# Designing a minibinder for a PilZ domain-containing protein

The target was a bacterial PilZ domain-containing protein.

Target sequence: MAIPQGRRQYSRTSVKWPVTLLTSQDKTEGETENVSPTGVFISCTVVPLSEGSLRLVIKVPGHQPINVAGKVVWSKVLNPNKGAPSFGVGVQFTKISENDSHFLREVILKRYGKMINRLIA

Starting binder sequence: MSESLRIRIAVKELKRGMTEEQVARILESRLGVKIELTPASGGYRQATFKYDGKYYVVIFNPKGRLKYLGSWPASASDSTEVEVRIYRLKDQ

A model of the two together, with the target as the first chain:
């Protein structure tokens, strides 16, 4: 059974966490720009070198690192008309532990809760 | 020969695993473009050039071998991000 994607909406949660992107051949460093329970947007100074599966080690302050498997689903150049270009990648998680997935959902819910409280107040 | 044809030829000649010198030679001979390589994280090196209304980036692994070729339109002056096209390179 498939859940229609148009009926679930996860706000992106803006978080700046260091991340290491690992393939069988390469290791690069980046920083998250936002995260959802199913994926992450990462900024980096080098175009991601994975055409398949990669592993992410996301370094969350005050929490154990999150180790996930993922797949690059899009790549973008950031600030394309500025000096040296930098790049962003969208990664869809393909394997994530229940504990880490739960943690990400909790982070997002806290940020939704803050946003709703501001609107109601 | 049009710039559009020259870049298509150059892109077809670029192969994964080419050295920095091989790539520079192709770009100079086909396009008249000289590249400057800059360091990137992980020991990678990259160069960006403009041709025929697009920016191109070539990226080399720490052993100096071509890994990626990408492009995006040069006309995206108001954008903070633009989709980058990643070219599929044949092995050398």
């Amino acid at each position: 059974m498939a859940i229609p994607q148009g009926r679930r909406q996860y706000s992106r949660t803006s978080v700046k966490w260091p991340v290491t992107l690992l393939t069988s051949q390469d290791k690069t460093e980046g920083e998250t720009e936002n995260v959802s329970p199913t994926g992450v947007f990462i900024s980096c100074t080098v175009v991601p070198l994975s055409e398949g599966s990669l592993r992410l080690v996301i370094k969350v302050p005050g929490h154990q690192p999150i180790n996930v498997a993922g797949k690059v689903v899009w790549s973008k150049v950031l600030n394309p008309n500025k000096g040296a270009p930098s790049f962003g990648v969208g990664v869809q998680f393909t394997k994530i532990s229940e504990n880490d997935s739960h943690f990400l959902r909790e982070v997002i819910l806290k940020r939704y809760g803050k946003m709703i409280n501001r609107l109601i107040a | 020969m049009s710039e559009s044809l020259r870049i298509r030829i150059a892109v077809k000649e670029l192969k994964r695993g080419m050295t920095e010198e091989q790539v520079a030679r192709i770009l100079e001979s086909r396009l008249g473009v000289k590249i400057e390589l800059t360091p990137a994280s992980g020991g990678y090196r990259q160069a960006t050039f403009k041709y025929d209304g697009k920016y191109y980036v070539v990226i080399f692994n720490p052993k100096g071998r071509l890994k990626y070729l990408g492009s995006w339109p040069a006309s995206a002056s108001d954008s903070t991000e633009v989709e980058v096209r990643i070219y599929r390179l044949k092995d050398q």

Every structure and binding outcome here was computed, not measured in an experiment.

1. The first candidate changed three binder loop residues: Ala76Arg + Thr80Ile + Val84Thr. Ala76 grazed target Pro80 and Asn81, while Thr80 and Val84 formed backbone-to-backbone hydrogen bonds with target Asn79 and Ser75, respectively. The combination was predicted to weaken binding, so the starting design remained the reference, the best design so far. The complex could not be modelled reliably, and no single change could be blamed.

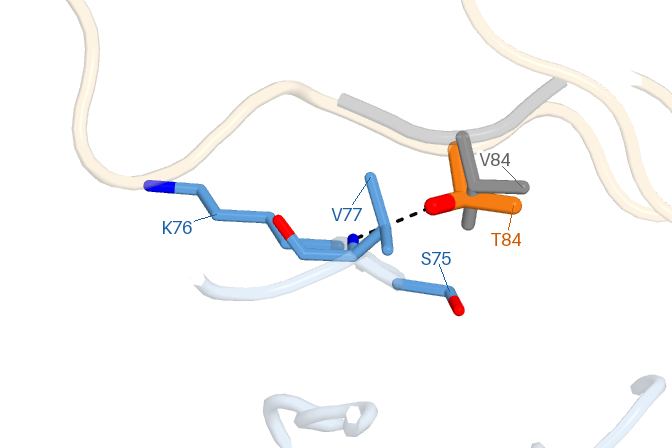
Val84Thr beside target Ser75, Lys76 and Val77, with the old side chain gray, the new one orange and target residues blue. Each close-up shows one of several predicted models, with close polar atoms joined by dashes; some don't hold up in repeat predictions, and the text doesn't count them.

2. Tyr44His replaced a tyrosine on the binder's second strand that hydrogen-bonded to target Asp26 and rested against Val46. This candidate was predicted to bind worse. Its placement was uncertain, but the shorter histidine may have been unable to reach both partners.

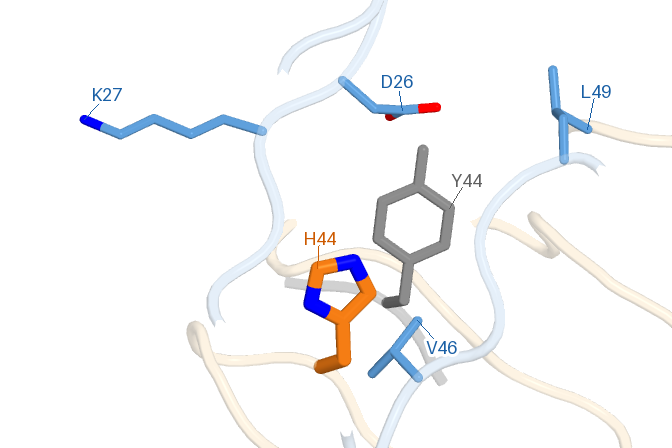
Tyr44His with target Asp26, Lys27, Val46 and Leu49.

3. Next came Tyr55Phe + Tyr68Arg + Glu81Asp. Binder Tyr55 brushed target Asn81, Tyr68 lay against target Val47, Pro48 and Leu49, and Glu81 formed a salt bridge with target Lys76. Together the changes were predicted to diminish binding. No dependable arrangement emerged. Putting a charge on a hydrophobic patch or shortening the salt-bridging side chain could each have contributed.

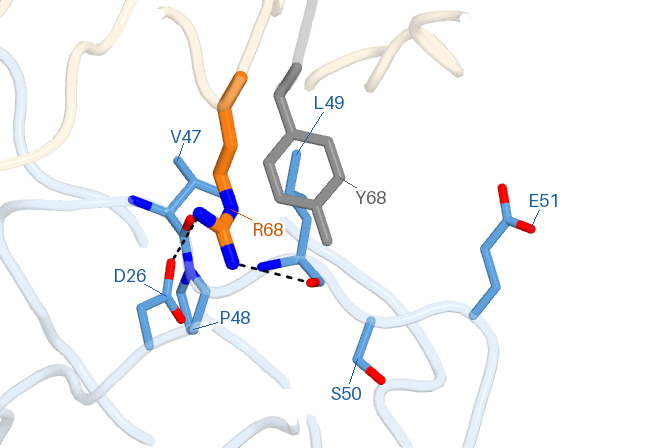
Tyr68Arg with target Asp26, Val47, Pro48 and Leu49.

4. Lys67His altered a fourth-strand residue that only just reached target Asp26. Predicted binding was essentially unchanged, and the reference stayed. Histidine did form a hydrogen bond to that aspartate, a reminder that an added contact need not bring a net gain.

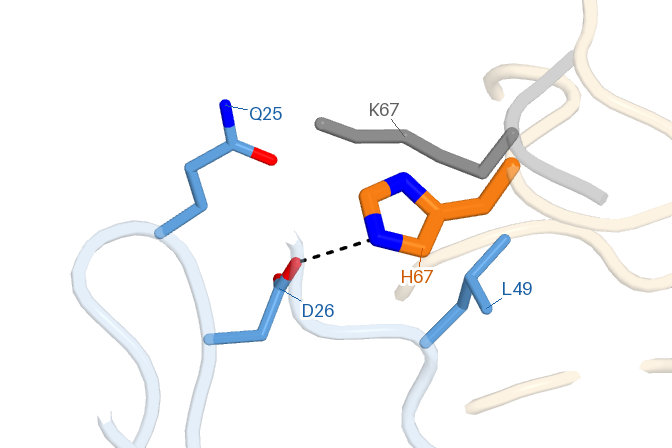
Lys67His near target Gln25, Asp26 and Leu49.

5. Ala40Arg lengthened a first-strand side chain that skimmed target Thr45 and Val46. It was predicted to strengthen binding greatly, and this candidate became the reference. Arginine lay against target Val46 and Ala84 and hydrogen-bonded to the backbone of Pro85. Its long stem and hydrogen-donating tip probably let it bridge two target loops that alanine could not span.

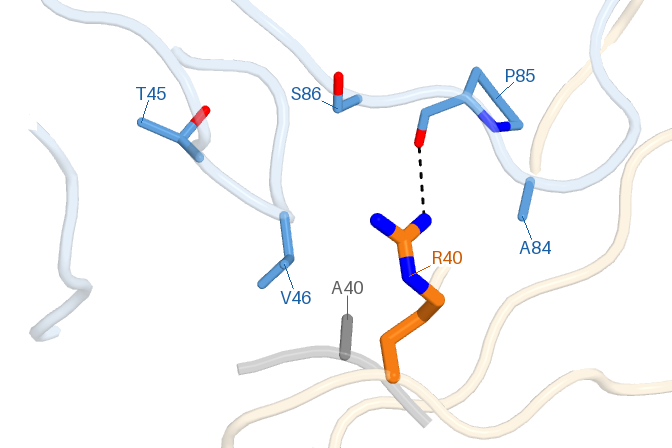
Ala40Arg with target Thr45, Val46, Ala84 and Pro85.

6. Val84Ser changed the binder loop valine that paired backbones with target Ser75 and nestled against Ser75 and Lys76. The candidate was predicted to bind far worse. Serine still hydrogen-bonded to target Ser75, but the backbone pairing and packing disappeared, and binder Ile59 and Ile86 lost contact with target Pro48. A nonpolar side chain seemed to help seat this stretch.

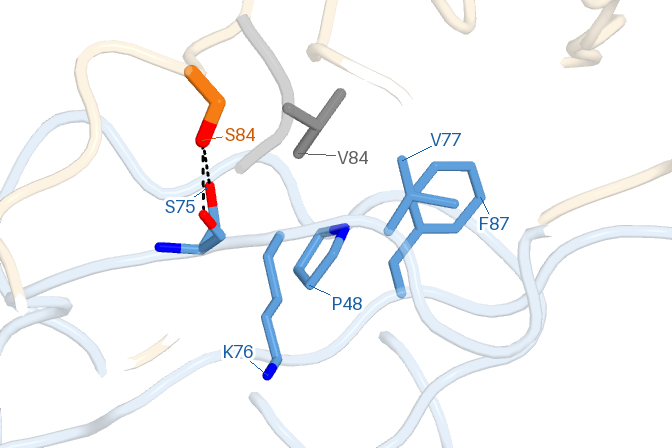
Val84Ser among target Pro48, Ser75, Lys76 and Phe87.

7. Trp72Tyr swapped the fourth-strand aromatic ring that sat against target Val77, Pro80 and Pro85. This was predicted to weaken binding sharply. The binder could not be placed with confidence, but tyrosine may have been too small to cover the same hydrophobic surface.

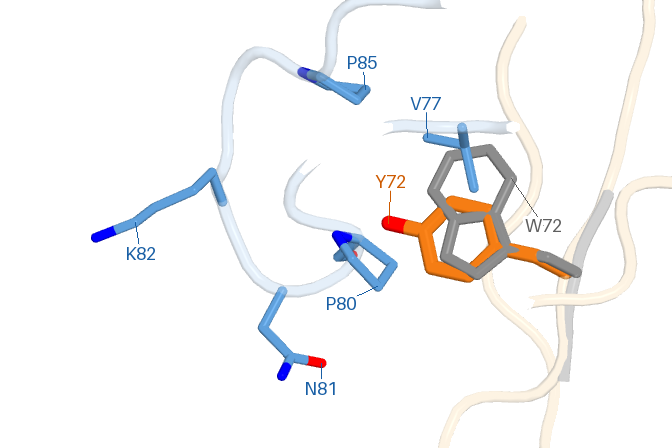
Trp72Tyr laid onto the earlier design's pose, with target Val77, Pro80 and Pro85.

8. Ser79Trp enlarged a binder loop residue in light contact with target Pro80 and Asn81. It was predicted to diminish binding greatly. With no reliable model of the complex, contacts could not explain why, though the loop may have lacked room for tryptophan.

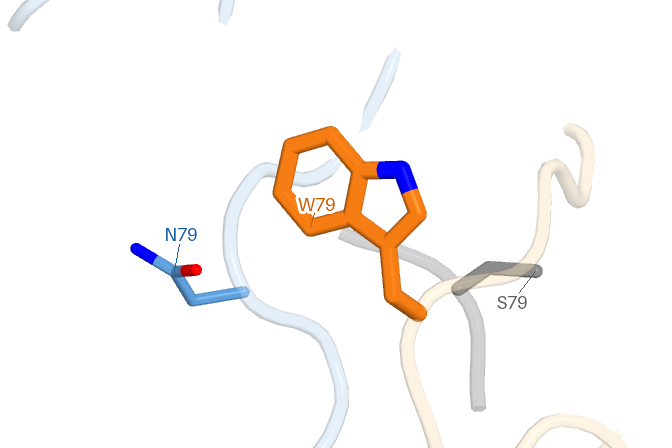
Ser79Trp laid onto the earlier design's pose, with target Asn79.

9. Arg40Glu reversed the charge of the residue spanning target Val46, Ala84 and Pro85. This candidate was predicted to bind much worse. Glutamate kept only the contact with target Val46, probably because it is shorter and cannot donate a hydrogen bond to a backbone carbonyl.

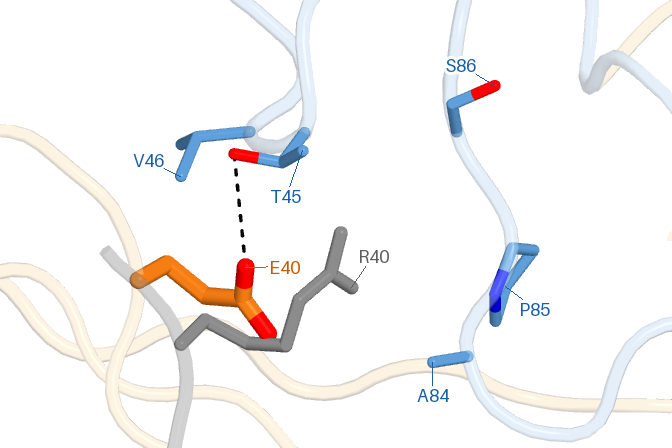
Arg40Glu beside target Val46, Ala84 and Pro85.

10. Lys67Arg replaced a lysine that, in the current reference, touched target Gln25 and hydrogen-bonded to its backbone. The change was predicted to boost binding and was carried forward. Arginine stayed against target Gln25 and formed a salt bridge with Asp26, while binder Gln46 gained contact with target Pro85. Arginine's broad, charged tip likely engaged the aspartate better than lysine or the mostly neutral histidine had.

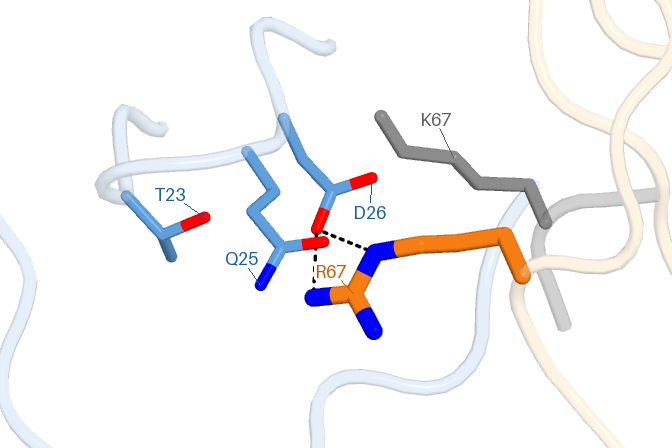
Lys67Arg with target Thr23, Gln25 and Asp26.

11. Gln46Asn shortened the second-strand residue now resting on target Pro85. It was predicted to weaken binding substantially. Asparagine made no lasting contact with the target, suggesting that one carbon fewer left the proline out of reach.

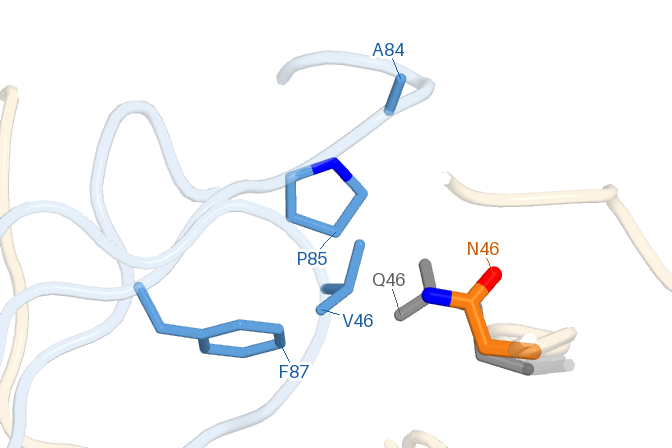
Gln46Asn near target Val46, Ala84, Pro85 and Phe87.

12. Gln46Asn + Tyr55Lys + Tyr56Phe combined that change with two on the third strand. Binder Gln46 touched target Pro85, Tyr55 grazed target Pro80 and Asn81, and Tyr56 had no steady target partner. This candidate was predicted to bind better, and all three changes entered the reference. Lys55 hydrogen-bonded to the backbone of target Pro80 and Asn81, and binder Ala76 and Asp78 gained contacts on the same loop, although Thr80 lost its backbone pairing. Asn46 made only glancing contact and Phe56 none that lasted. Since Gln46Asn alone had been unfavorable, the other changes apparently compensated. Lys55 was the likelier contributor, but it was never tested alone.

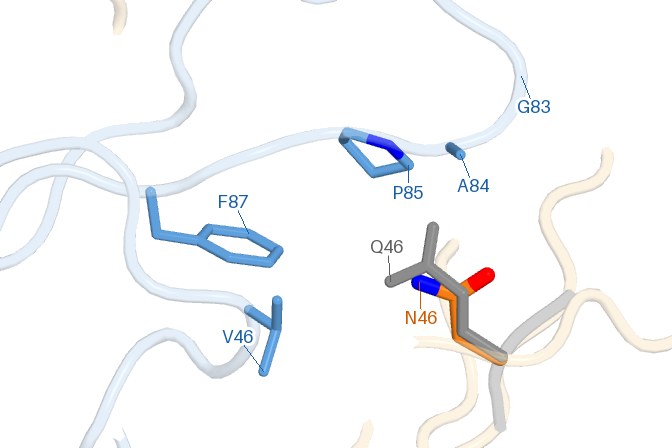
Gln46Asn with target Gly83, Ala84, Pro85 and Phe87.

13. Arg16Leu + Ser77Phe + Val84Trp changed three loop positions. Binder Arg16 brushed target Gln25, Ser77 skimmed target Pro80 and Asn81, and Val84 sat against target Ser75, Lys76 and Phe87. The set was predicted to diminish binding severely. Trp84 additionally reached target Pro48 and Val77 but lost the backbone pairing with Ser75, and binder Arg40 and Lys55 shed contacts. The bulky ring may have shifted the binder's loop, though the other changes could share the blame.

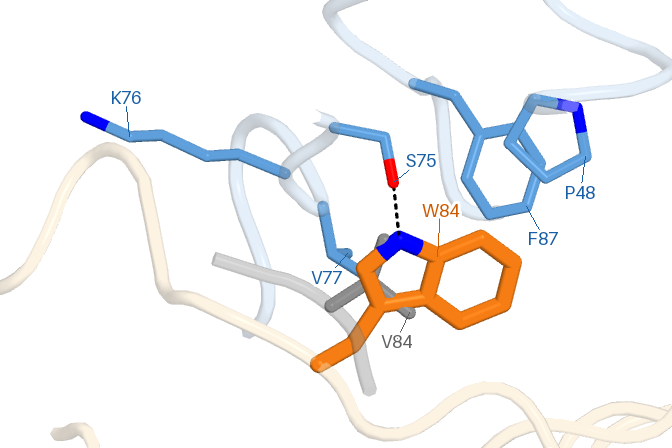
Val84Trp among target Pro48, Ser75, Val77 and Phe87.

14. Arg40Leu put a nonpolar residue where arginine contacted target Val46, Ala84 and Pro85. The candidate was predicted to bind worse. Like glutamate, leucine retained only target Val46, suggesting that hydrophobic contact could not replace arginine's reach and hydrogen bond.

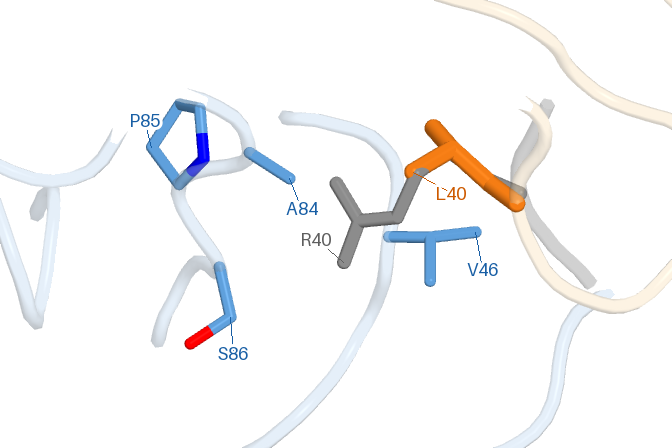
Arg40Leu beside target Val46, Ala84 and Pro85.

15. Asn46Lys lengthened a side chain that lightly touched target Gly83, Ala84 and Pro85. It was predicted to weaken binding. Lysine hydrogen-bonded to the backbone of target Val46 and Pro85, but binder Arg40 lost its hold on both and on target Ala84. The two positive side chains probably competed for one site.

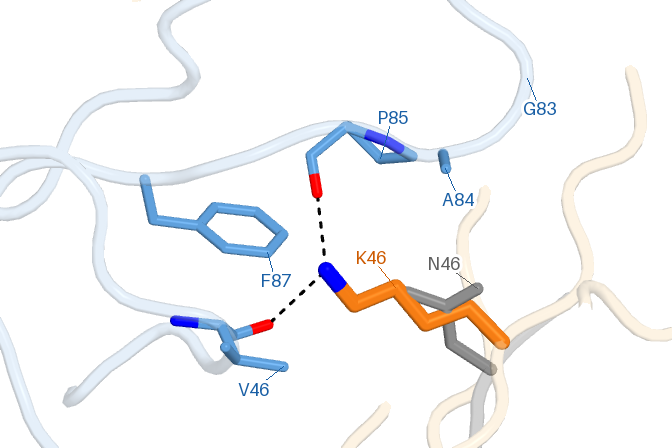
Asn46Lys with target Val46, Gly83, Ala84 and Pro85.

16. Val84Ile added a carbon to the valine lying against target Ser75, Lys76 and Phe87. This candidate was predicted to bind about as well as the reference and was not kept. Isoleucine preserved the backbone pairing and also reached target Pro48 and Val77, but contacts lost elsewhere with target Pro80 and Asn81 may have offset the gain.

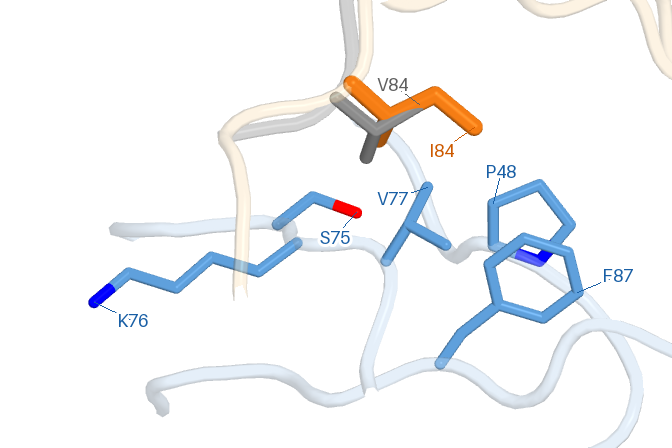
Val84Ile among target Pro48, Ser75, Lys76, Val77 and Phe87.

The best design overall was candidate 12, carrying Ala40Arg + Gln46Asn + Tyr55Lys + Tyr56Phe + Lys67Arg. It was predicted to bind far better than the start, with a confidently modelled interface.

Final binder sequence: MSESLRIRIAVKELKRGMTEEQVARILESRLGVKIELTPRSGGYRNATFKYDGKKFVVIFNPKGRLRYLGSWPASASDSTEVEVRIYRLKDQ

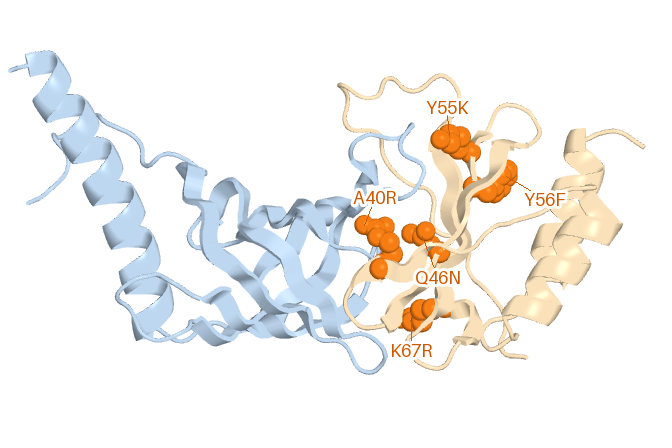
The whole final complex, with the target pale blue, the binder pale orange and side chains that differ from the start as orange spheres.

Against this target, the predictions favored aromatic and other nonpolar side chains over its valines and prolines. Binder Trp72 covered target Val77, Pro80 and Pro85, while binder Tyr44, Ile59 and Tyr68 shared the target stretch from Val46 to Leu49. Binder Val82 and Val84 paired backbones with target Val77 and Ser75, with valine or isoleucine preferred at position 84.

They also favored long, charged side chains with partners of their own: binder Arg40 for the backbone of target Pro85, binder Arg67 for target Asp26 and, less certainly, binder Lys55 for the backbone of target Pro80 and Asn81. Binder Glu81 kept its salt bridge with target Lys76.

On the binder, the predictions argued against smaller rings at 44 and 72, glutamate or leucine at 40, tryptophan at 79, serine at 84 and a lysine at 46 competing with Arg40. Asparagine at 46 was tolerated only alongside the changes at 55 and 56.